Substitutions in an antibody against an SCP2 domain-containing protein

The surface we are looking at is mostly loops, with a hydrophobic stretch of helix and several basic side chains. It belongs to an SCP2 domain-containing protein from Burkholderiales, and our binder, an antibody Fv, covers it with both chains. The structures here are computed, so take every effect on binding as a prediction rather than a measurement.

Here is the target: MTKIEAIKRINDRLGKPALTDKNTHFSSVVAYGTDEGWWLKIPFLTFKQDLHFVLNNEKTKSFQHLTIKGGQILSPAMKFRSTDGAADAFMTAAAPKRLIDLLQGGSKYNFTKHVVSEYRY

And here is the starting binder: VH: EVQLVQSGAEVKKPGASVKVSCKASGYTFIFYTYHWVRQAPGQGLEWIGGIIPFLRTPFYRRKFQGRVTMTADTSTSTVYMELSSLRSEDTAVYYCARSREYFIFSLDYWGQGTLVTVSS VL: DVQVTQSPSSLSASVGDRVTITCRSSQSSPPDYEPNFLSWYLHKPGKAPQLLIYEDTILQSGVPDRFSGSGSGTDFTLTISSLQPEDFATYYCQQDYDDTVTFGQGTKVEIK

The two are predicted to dock like this:
Amino acid sequence: MTKIEAIKRINDRLGKPALTDKNTHFSSVVAYGTDEGWWLKIPFLTFKQDLHFVLNNEKTKSFQHLTIKGGQILSPAMKFRSTDGAADAFMTAAAPKRLIDLLQGGSKYNFTKHVVSEYRY
Amino acid sequence: EVQLVQSGAEVKKPGASVKVSCKASGYTFIFYTYHWVRQAPGQGLEWIGGIIPFLRTPFYRRKFQGRVTMTADTSTSTVYMELSSLRSEDTAVYYCARSREYFIFSLDYWGQGTLVTVSS
Amino acid sequence: DVQVTQSPSSLSASVGDRVTITCRSSQSSPPDYEPNFLSWYLHKPGKAPQLLIYEDTILQSGVPDRFSGSGSGTDFTLTISSLQPEDFATYYCQQDYDDTVTFGQGTKVEIK
Repeated sequence: MTKIEAIKRINDRLGKPALTDKNTHFSSVVAYGTDEGWWLKIPFLTFKQDLHFVLNNEKTKSFQHLTIKGGQILSPAMKFRSTDGAADAFMTAAAPKRLIDLLQGGSKYNFTKHVVSEYRY
Repeated sequence: EVQLVQSGAEVKKPGASVKVSCKASGYTFIFYTYHWVRQAPGQGLEWIGGIIPFLRTPFYRRKFQGRVTMTADTSTSTVYMELSSLRSEDTAVYYCARSREYFIFSLDYWGQGTLVTVSS
Repeated sequence: DVQVTQSPSSLSASVGDRVTITCRSSQSSPPDYEPNFLSWYLHKPGKAPQLLIYEDTILQSGVPDRFSGSGSGTDFTLTISSLQPEDFATYYCQQDYDDTVTFGQGTKVEIK
């Protein structure tokens, strides 16, 4: 599954071109230490905009679509780790229905409430 | 190299305002959070507030709410702090600093300090 | 509001001494969604403060390894294992909690 393919499937189901390359963050499962999951890198400049996340899992041949309204995660009290002008988050694929930022010293933010749909391919 | 360079010393009368500048160089300005910290003679460090450049809404210690304005100019990589209704107890060295991370406030680089003297 | 209290307010020591400074925060580290980070700074008259330790225990780049931080929750300690002539200064702890930065009142380390 590619980012372009996922955007097309989501937009087709929505019946409108809601997702674009610029407003969508695509992450496939990667290794991280002894875990595997989705690494998110969210540029600070995009925090004021509505964002879409696509969490792709090649083993299950599925992806989840998350929506975050502009400003919803924008706060200095949200203690994300960050590098090079972007917030970092990692969510384990071992618990795909409990999408919590597990980076050490990170936000511990629970993204689960932002899941709007799941797709199979 | 990372640098924060502040504007020069100021002498003010009670009731006036002062605006201190802090110019950043050697890194990408908008990727960091900026803070203002002061030290009055014989006193410890006191945090005044901070600003995230693209938020346009700074955050202040409650004590300074209503007297302080912090702004950022991304085109010049400069942050400003303006303190109004000055009193003699506002005499201090004012430091700007940046946070090591955007949301986690450990202050890894500091400006050289700006002495503000409030006297009649 | 978070309050941060250092102990002692001052101390006298000789070169080579082991020095400990403690820091206590009024805000505990609850098991919630907000991390609670403590930093340590060195400050000399006429100079800008210098970050020594961040995130409770992590040594800032370029800081000698005679400095170490320990503790968790509300109680934290800065240790200087063997005091050097350049270490006579005032030390501050600083808590980052929510959107607020709070400094301790400082600990002045003087030559005996």

Binder residues carry HC or LC, for heavy or light chain, and target residues carry no prefix. Numbering runs sequentially along each chain. We compare each mutant with the parent sequence, the best design up to that point.

1. We begin with HC Ile104Leu, where the isoleucine rests against Arg81. The variant is predicted to bind worse, so we drop it. It has no reliable modeled pose, which leaves the reason open.

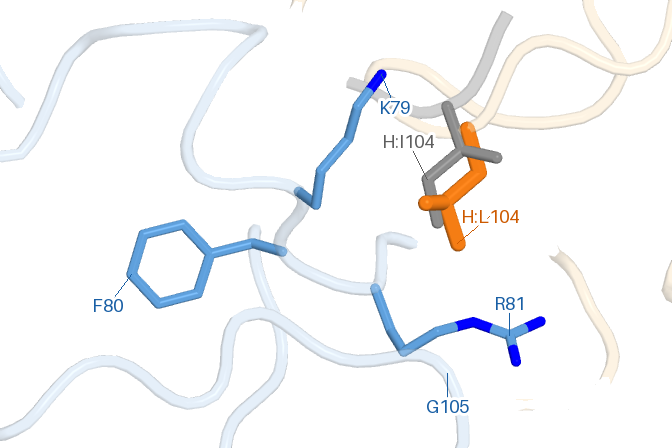
HC Ile104Leu, with the old side chain gray, the new one orange, and target residues including Lys79 and Arg81 blue. Throughout, dashed lines are the polar contacts of just the one model drawn; some don't hold up in repeat predictions, and the text doesn't count them.

2. LC Phe37Val removes a ring that lies against Gly105. The expected effect is that binding gets weaker. Valine may be too short to cover the glycine backbone, but we have no dependable pose to check.

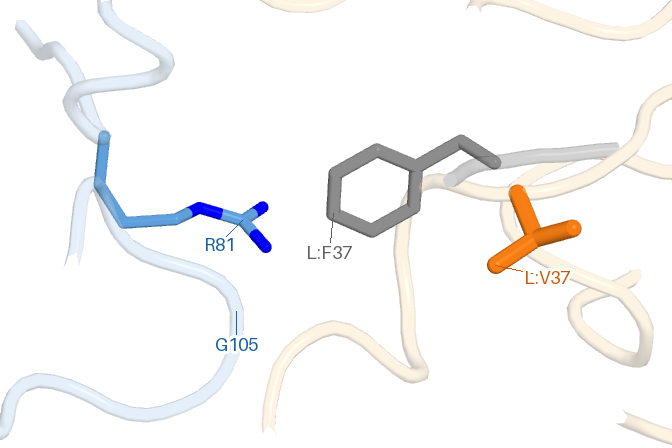
LC Phe37Val beside Arg81 and Gly105.

3. LC Glu34Gly replaces a glutamate with no lasting target contact. For this binder, it is predicted to help binding greatly, and the mutant becomes the parent sequence. The glycine makes a backbone-to-backbone hydrogen bond with Ser107, while LC Tyr33 gains Met78 and Tyr109, and LC Pro35 gains Gly105. Glycine's small size and flexibility probably let the whole loop settle against the target.

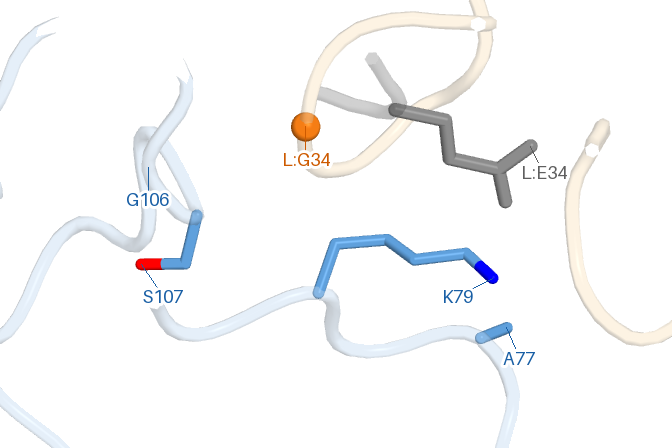
LC Glu34Gly near Lys79, Gly106 and Ser107.

4. HC Phe103Trp/LC Gly34Glu enlarges a ring nestled among Phe44, Phe47, Leu74, Lys79 and Phe80, and replaces the glycine bonded to Ser107. The pair sharply weakens predicted binding. Tryptophan reaches additional residues, but the Ser107 bond goes, and LC Tyr33 leaves Met78 and Tyr109. Restoring glutamate could explain the loss, so we cannot judge tryptophan separately.

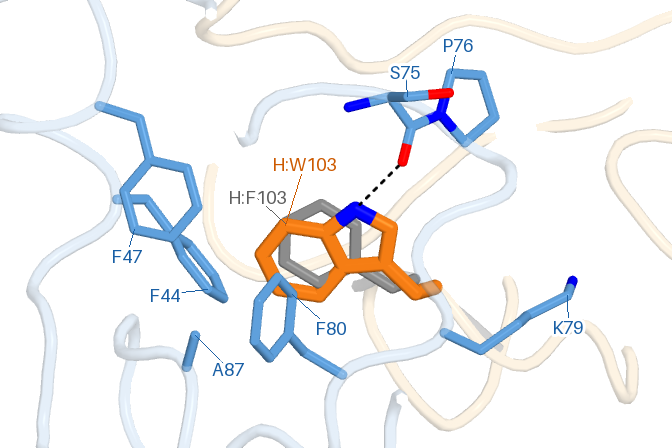
HC Phe103Trp among Phe44, Phe47, Pro76 and Phe80.

5. HC Leu55Phe/HC Tyr102Leu changes a leucine touching Leu74, and a tyrosine that touches Phe44 and bonds through its backbone to Ser82. The prediction is no gain, no loss, so the parent sequence stays. The new residues keep Leu74 and Phe44, respectively. The Ser82 bond disappears, perhaps offset by new packing elsewhere, such as HC Phe31 against Phe44.

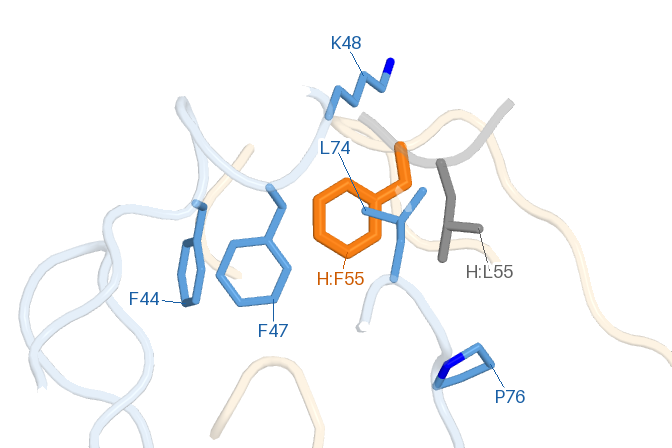
HC Leu55Phe near Phe44, Phe47 and Leu74.

6. HC Phe31Ile/LC Pro35Asn replaces a ring lying over Asp84 and Gly85, and the proline against Gly105. Binding is expected to get weaker. Yet asparagine hydrogen-bonds to Lys108 and the backbone of Gly105 and Gly106, while isoleucine trades Asp84 for Phe44. Exposed hydrogen bonds compete with water and may not repay the loss of a flat ring or a rigid proline.

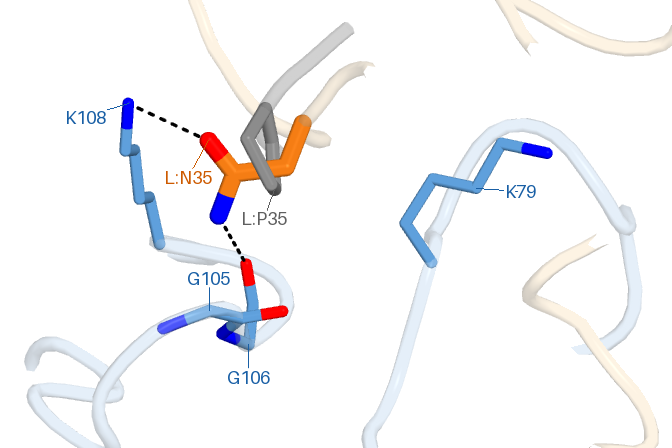
LC Pro35Asn near Lys79, Gly105, Gly106 and Lys108.

7. HC Ile52Met/HC Phe54Val changes an isoleucine on Pro76 and a phenylalanine on Phe44 and Leu45. The pair helps predicted binding, and we carry both forward. The new residues keep the same partners, including the backbone bond from HC position 54 to Lys48, so the contacts do not explain the gain.

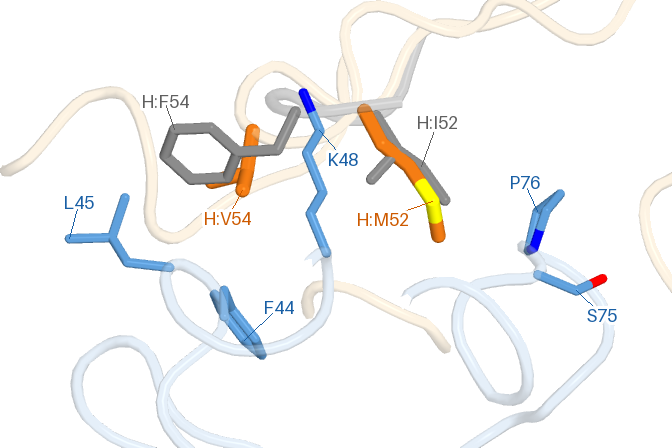
HC Ile52Met/HC Phe54Val with Phe44, Leu45, Lys48 and Pro76.

8. HC Ile30Thr/LC Pro35Asn alters residues touching Leu45 and Gly105, respectively. It leaves predicted binding about unchanged, and we keep neither. Threonine only grazes Phe44, and asparagine forms the hydrogen bonds we saw earlier. Again, extra polar contacts bring no net advantage, although the accompanying substitution could mask one.

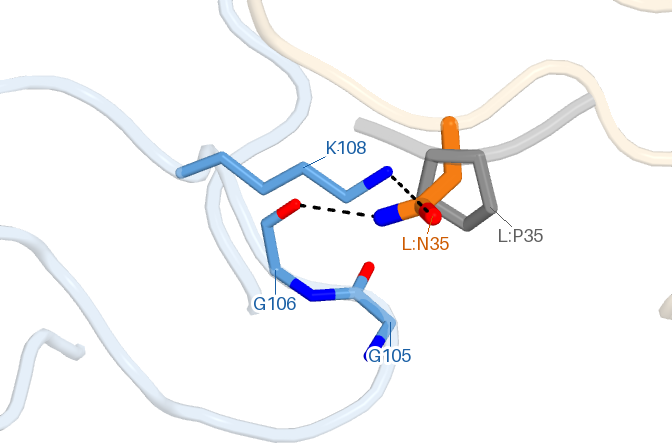
LC Pro35Asn beside Gly105, Gly106 and Lys108.

9. HC Tyr102Val/LC Phe37Leu removes the rings against Phe44 and Gly105. We drop this variant, which is predicted to bind worse. Valine keeps Phe44 without the Ser82 bond, and leucine loses steady contact. That fits the earlier suggestion that Gly105 suits a flat ring, though either substitution could contribute.

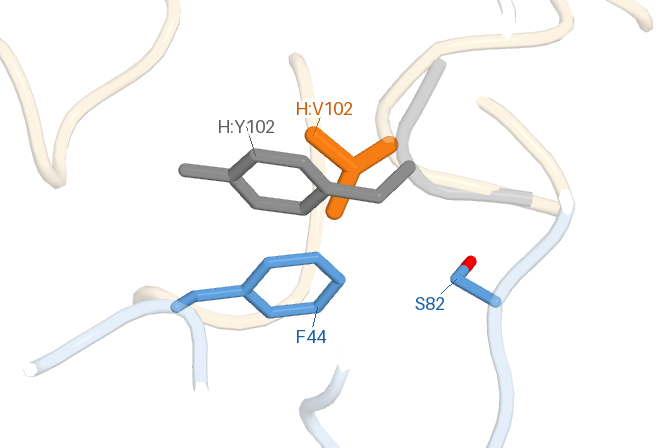
HC Tyr102Val with Phe44 and Ser82.

10. LC Tyr33Leu/LC Pro35Tyr changes the tyrosine on Met78 and Tyr109, and the proline on Gly105. Binding is predicted to get weaker. The new tyrosine meets Gly105 and Lys108, but leucine finds no stable partner. Perhaps a ring farther along the loop cannot replace the original packing.

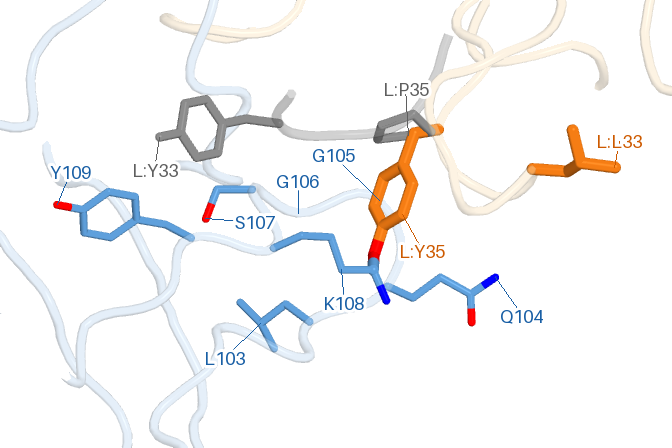
LC Tyr33Leu/LC Pro35Tyr along the target stretch from Leu103 to Tyr109.

11. Now LC Gly34Glu comes alone, replacing the glycine bonded to Ser107. For this binder, it hinders predicted binding. The backbone bonds to Gly105 instead, and LC Tyr33 shifts from Met78 and Tyr109 to Lys108. This supports the idea that glycine positions its neighbor.

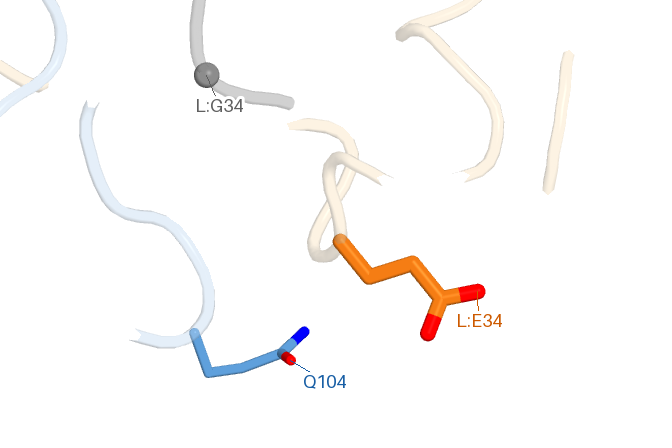
LC Gly34Glu near Gln104, with the old binder laid onto the new pose.

12. HC Ile104Trp/LC Gly34Leu enlarges both the isoleucine on Arg81 and that same glycine. The pair greatly weakens modeled binding. Tryptophan hydrogen-bonds to the backbone of Lys79 and Gly105, but leucine makes no steady contact, and LC Tyr33 and LC Pro35 lose their packing. An unseated light-chain loop is a plausible cause, though tryptophan may add to the cost.

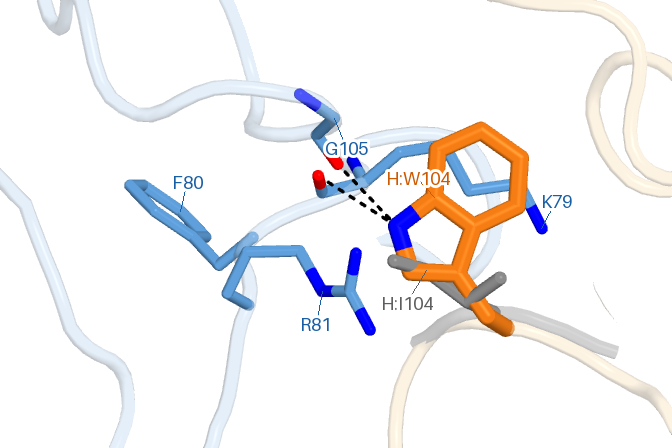
HC Ile104Trp with Lys79, Phe80, Arg81 and Gly105.

13. HC Phe103Asn/HC Phe105Thr puts small polar residues in place of rings, the first contacting Phe44, Phe47, Lys79 and Phe80, the second Pro76. The variant is predicted to bind far worse, and we drop it. No trustworthy pose emerges, so we can only infer that losing hydrophobic packing is responsible.

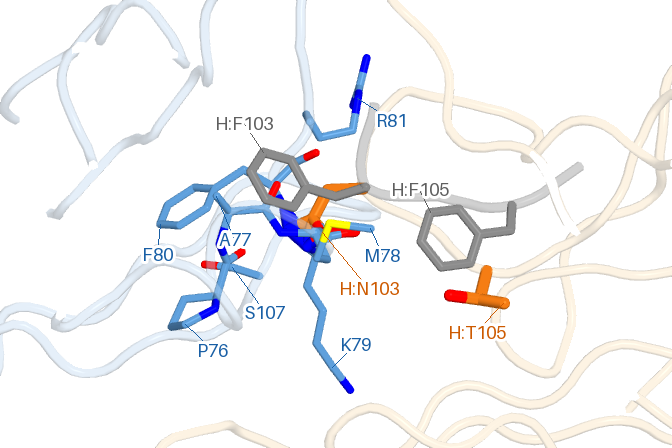
HC Phe103Asn/HC Phe105Thr near Pro76, Lys79 and Phe80.

14. LC Asp98Gly/LC Val101Pro changes an aspartate whose backbone bonds to Lys79, and a valine with no regular target partner. Binding is expected to get neither stronger nor weaker, so the parent sequence stands. Glycine keeps the bond and proline stays off the target, suggesting that neither original side chain is essential.

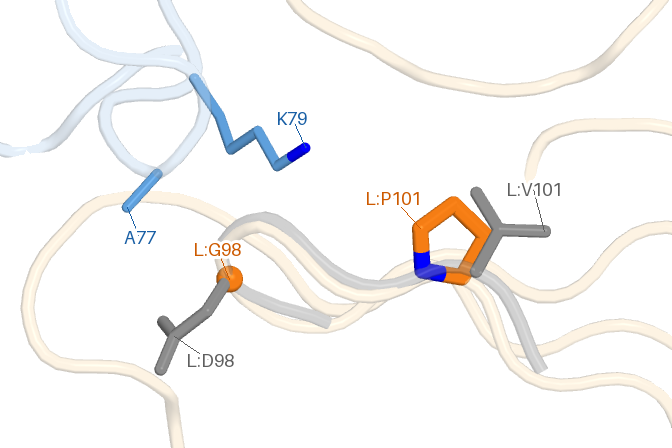
LC Asp98Gly/LC Val101Pro with Ala77 and Lys79.

15. HC Tyr102Gly/LC Asp99Gly strips away the side chains against Phe44 and Pro76. This hinders predicted binding. The Ser82 bond survives, but HC Gly102 misses Phe44, LC Gly99 only brushes the target, and LC Asp98 loses its bond to Lys79. Lost packing and looser loops may both contribute.

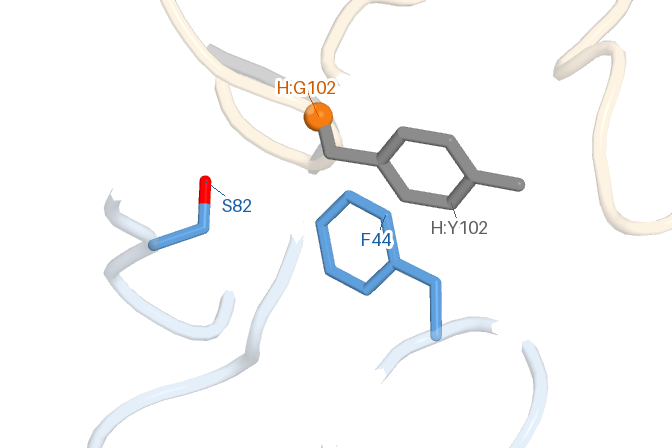
HC Tyr102Gly with Phe44 and Ser82.

16. HC Leu55Phe/HC Tyr102Leu returns, again replacing residues on Leu74 and Phe44, now alongside HC Met52 and HC Val54. The pair strengthens predicted binding, and we keep it. Phenylalanine reaches Phe44 and Phe47 as well as Leu74, while leucine holds Phe44 without the Ser82 bond. Since this pair is neutral in mutant 5, context seems to matter: the smaller HC Val54 may leave room for the neighboring ring.

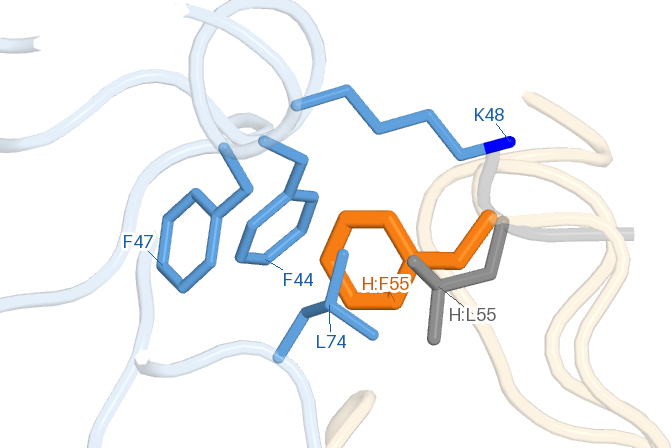
HC Leu55Phe with Phe44, Phe47, Lys48 and Leu74.

Our best design therefore combines HC Ile52Met/Phe54Val/Leu55Phe/Tyr102Leu with LC Glu34Gly. It is predicted to bind far better than the start, and its interface is modeled with confidence.

Here is its sequence: VH: EVQLVQSGAEVKKPGASVKVSCKASGYTFIFYTYHWVRQAPGQGLEWIGGIMPVFRTPFYRRKFQGRVTMTADTSTSTVYMELSSLRSEDTAVYYCARSRELFIFSLDYWGQGTLVTVSS VL: DVQVTQSPSSLSASVGDRVTITCRSSQSSPPDYGPNFLSWYLHKPGKAPQLLIYEDTILQSGVPDRFSGSGSGTDFTLTISSLQPEDFATYYCQQDYDDTVTFGQGTKVEIK

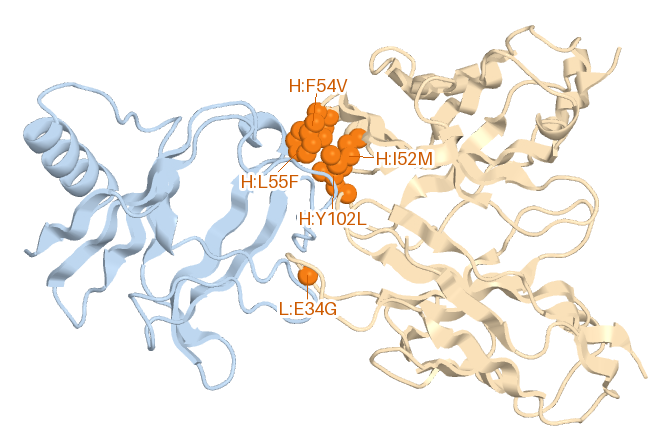
The whole final complex, with the target pale blue, the binder pale orange, and side chains that differ from the start as orange spheres.

So what does this target want? The predictions favor hydrophobic cover over Phe44, Phe47, Leu74, Pro76 and Phe80, supplied by the rings of HC Phe55, HC Phe103 and HC Phe105, together with the nonaromatic HC Met52, HC Val54 and HC Leu102. They favor LC Gly34 against Ser107, with LC Tyr33 on Met78 and Tyr109 and LC Phe37 on Gly105. They also prefer HC Ile104 to leucine beside Arg81. The salt bridges from HC Glu101 and LC Glu55 to Arg81, and from LC Asp96 to Lys79, suit this basic surface, although no mutant tests them.

The predictions argue against glutamate or similar bulk at LC position 34, against shrinking the light-chain rings, and against making HC positions 103 and 105 both small and polar. And they favor judging each substitution with its neighbors, since extra hydrogen bonds alone do not ensure better predicted binding.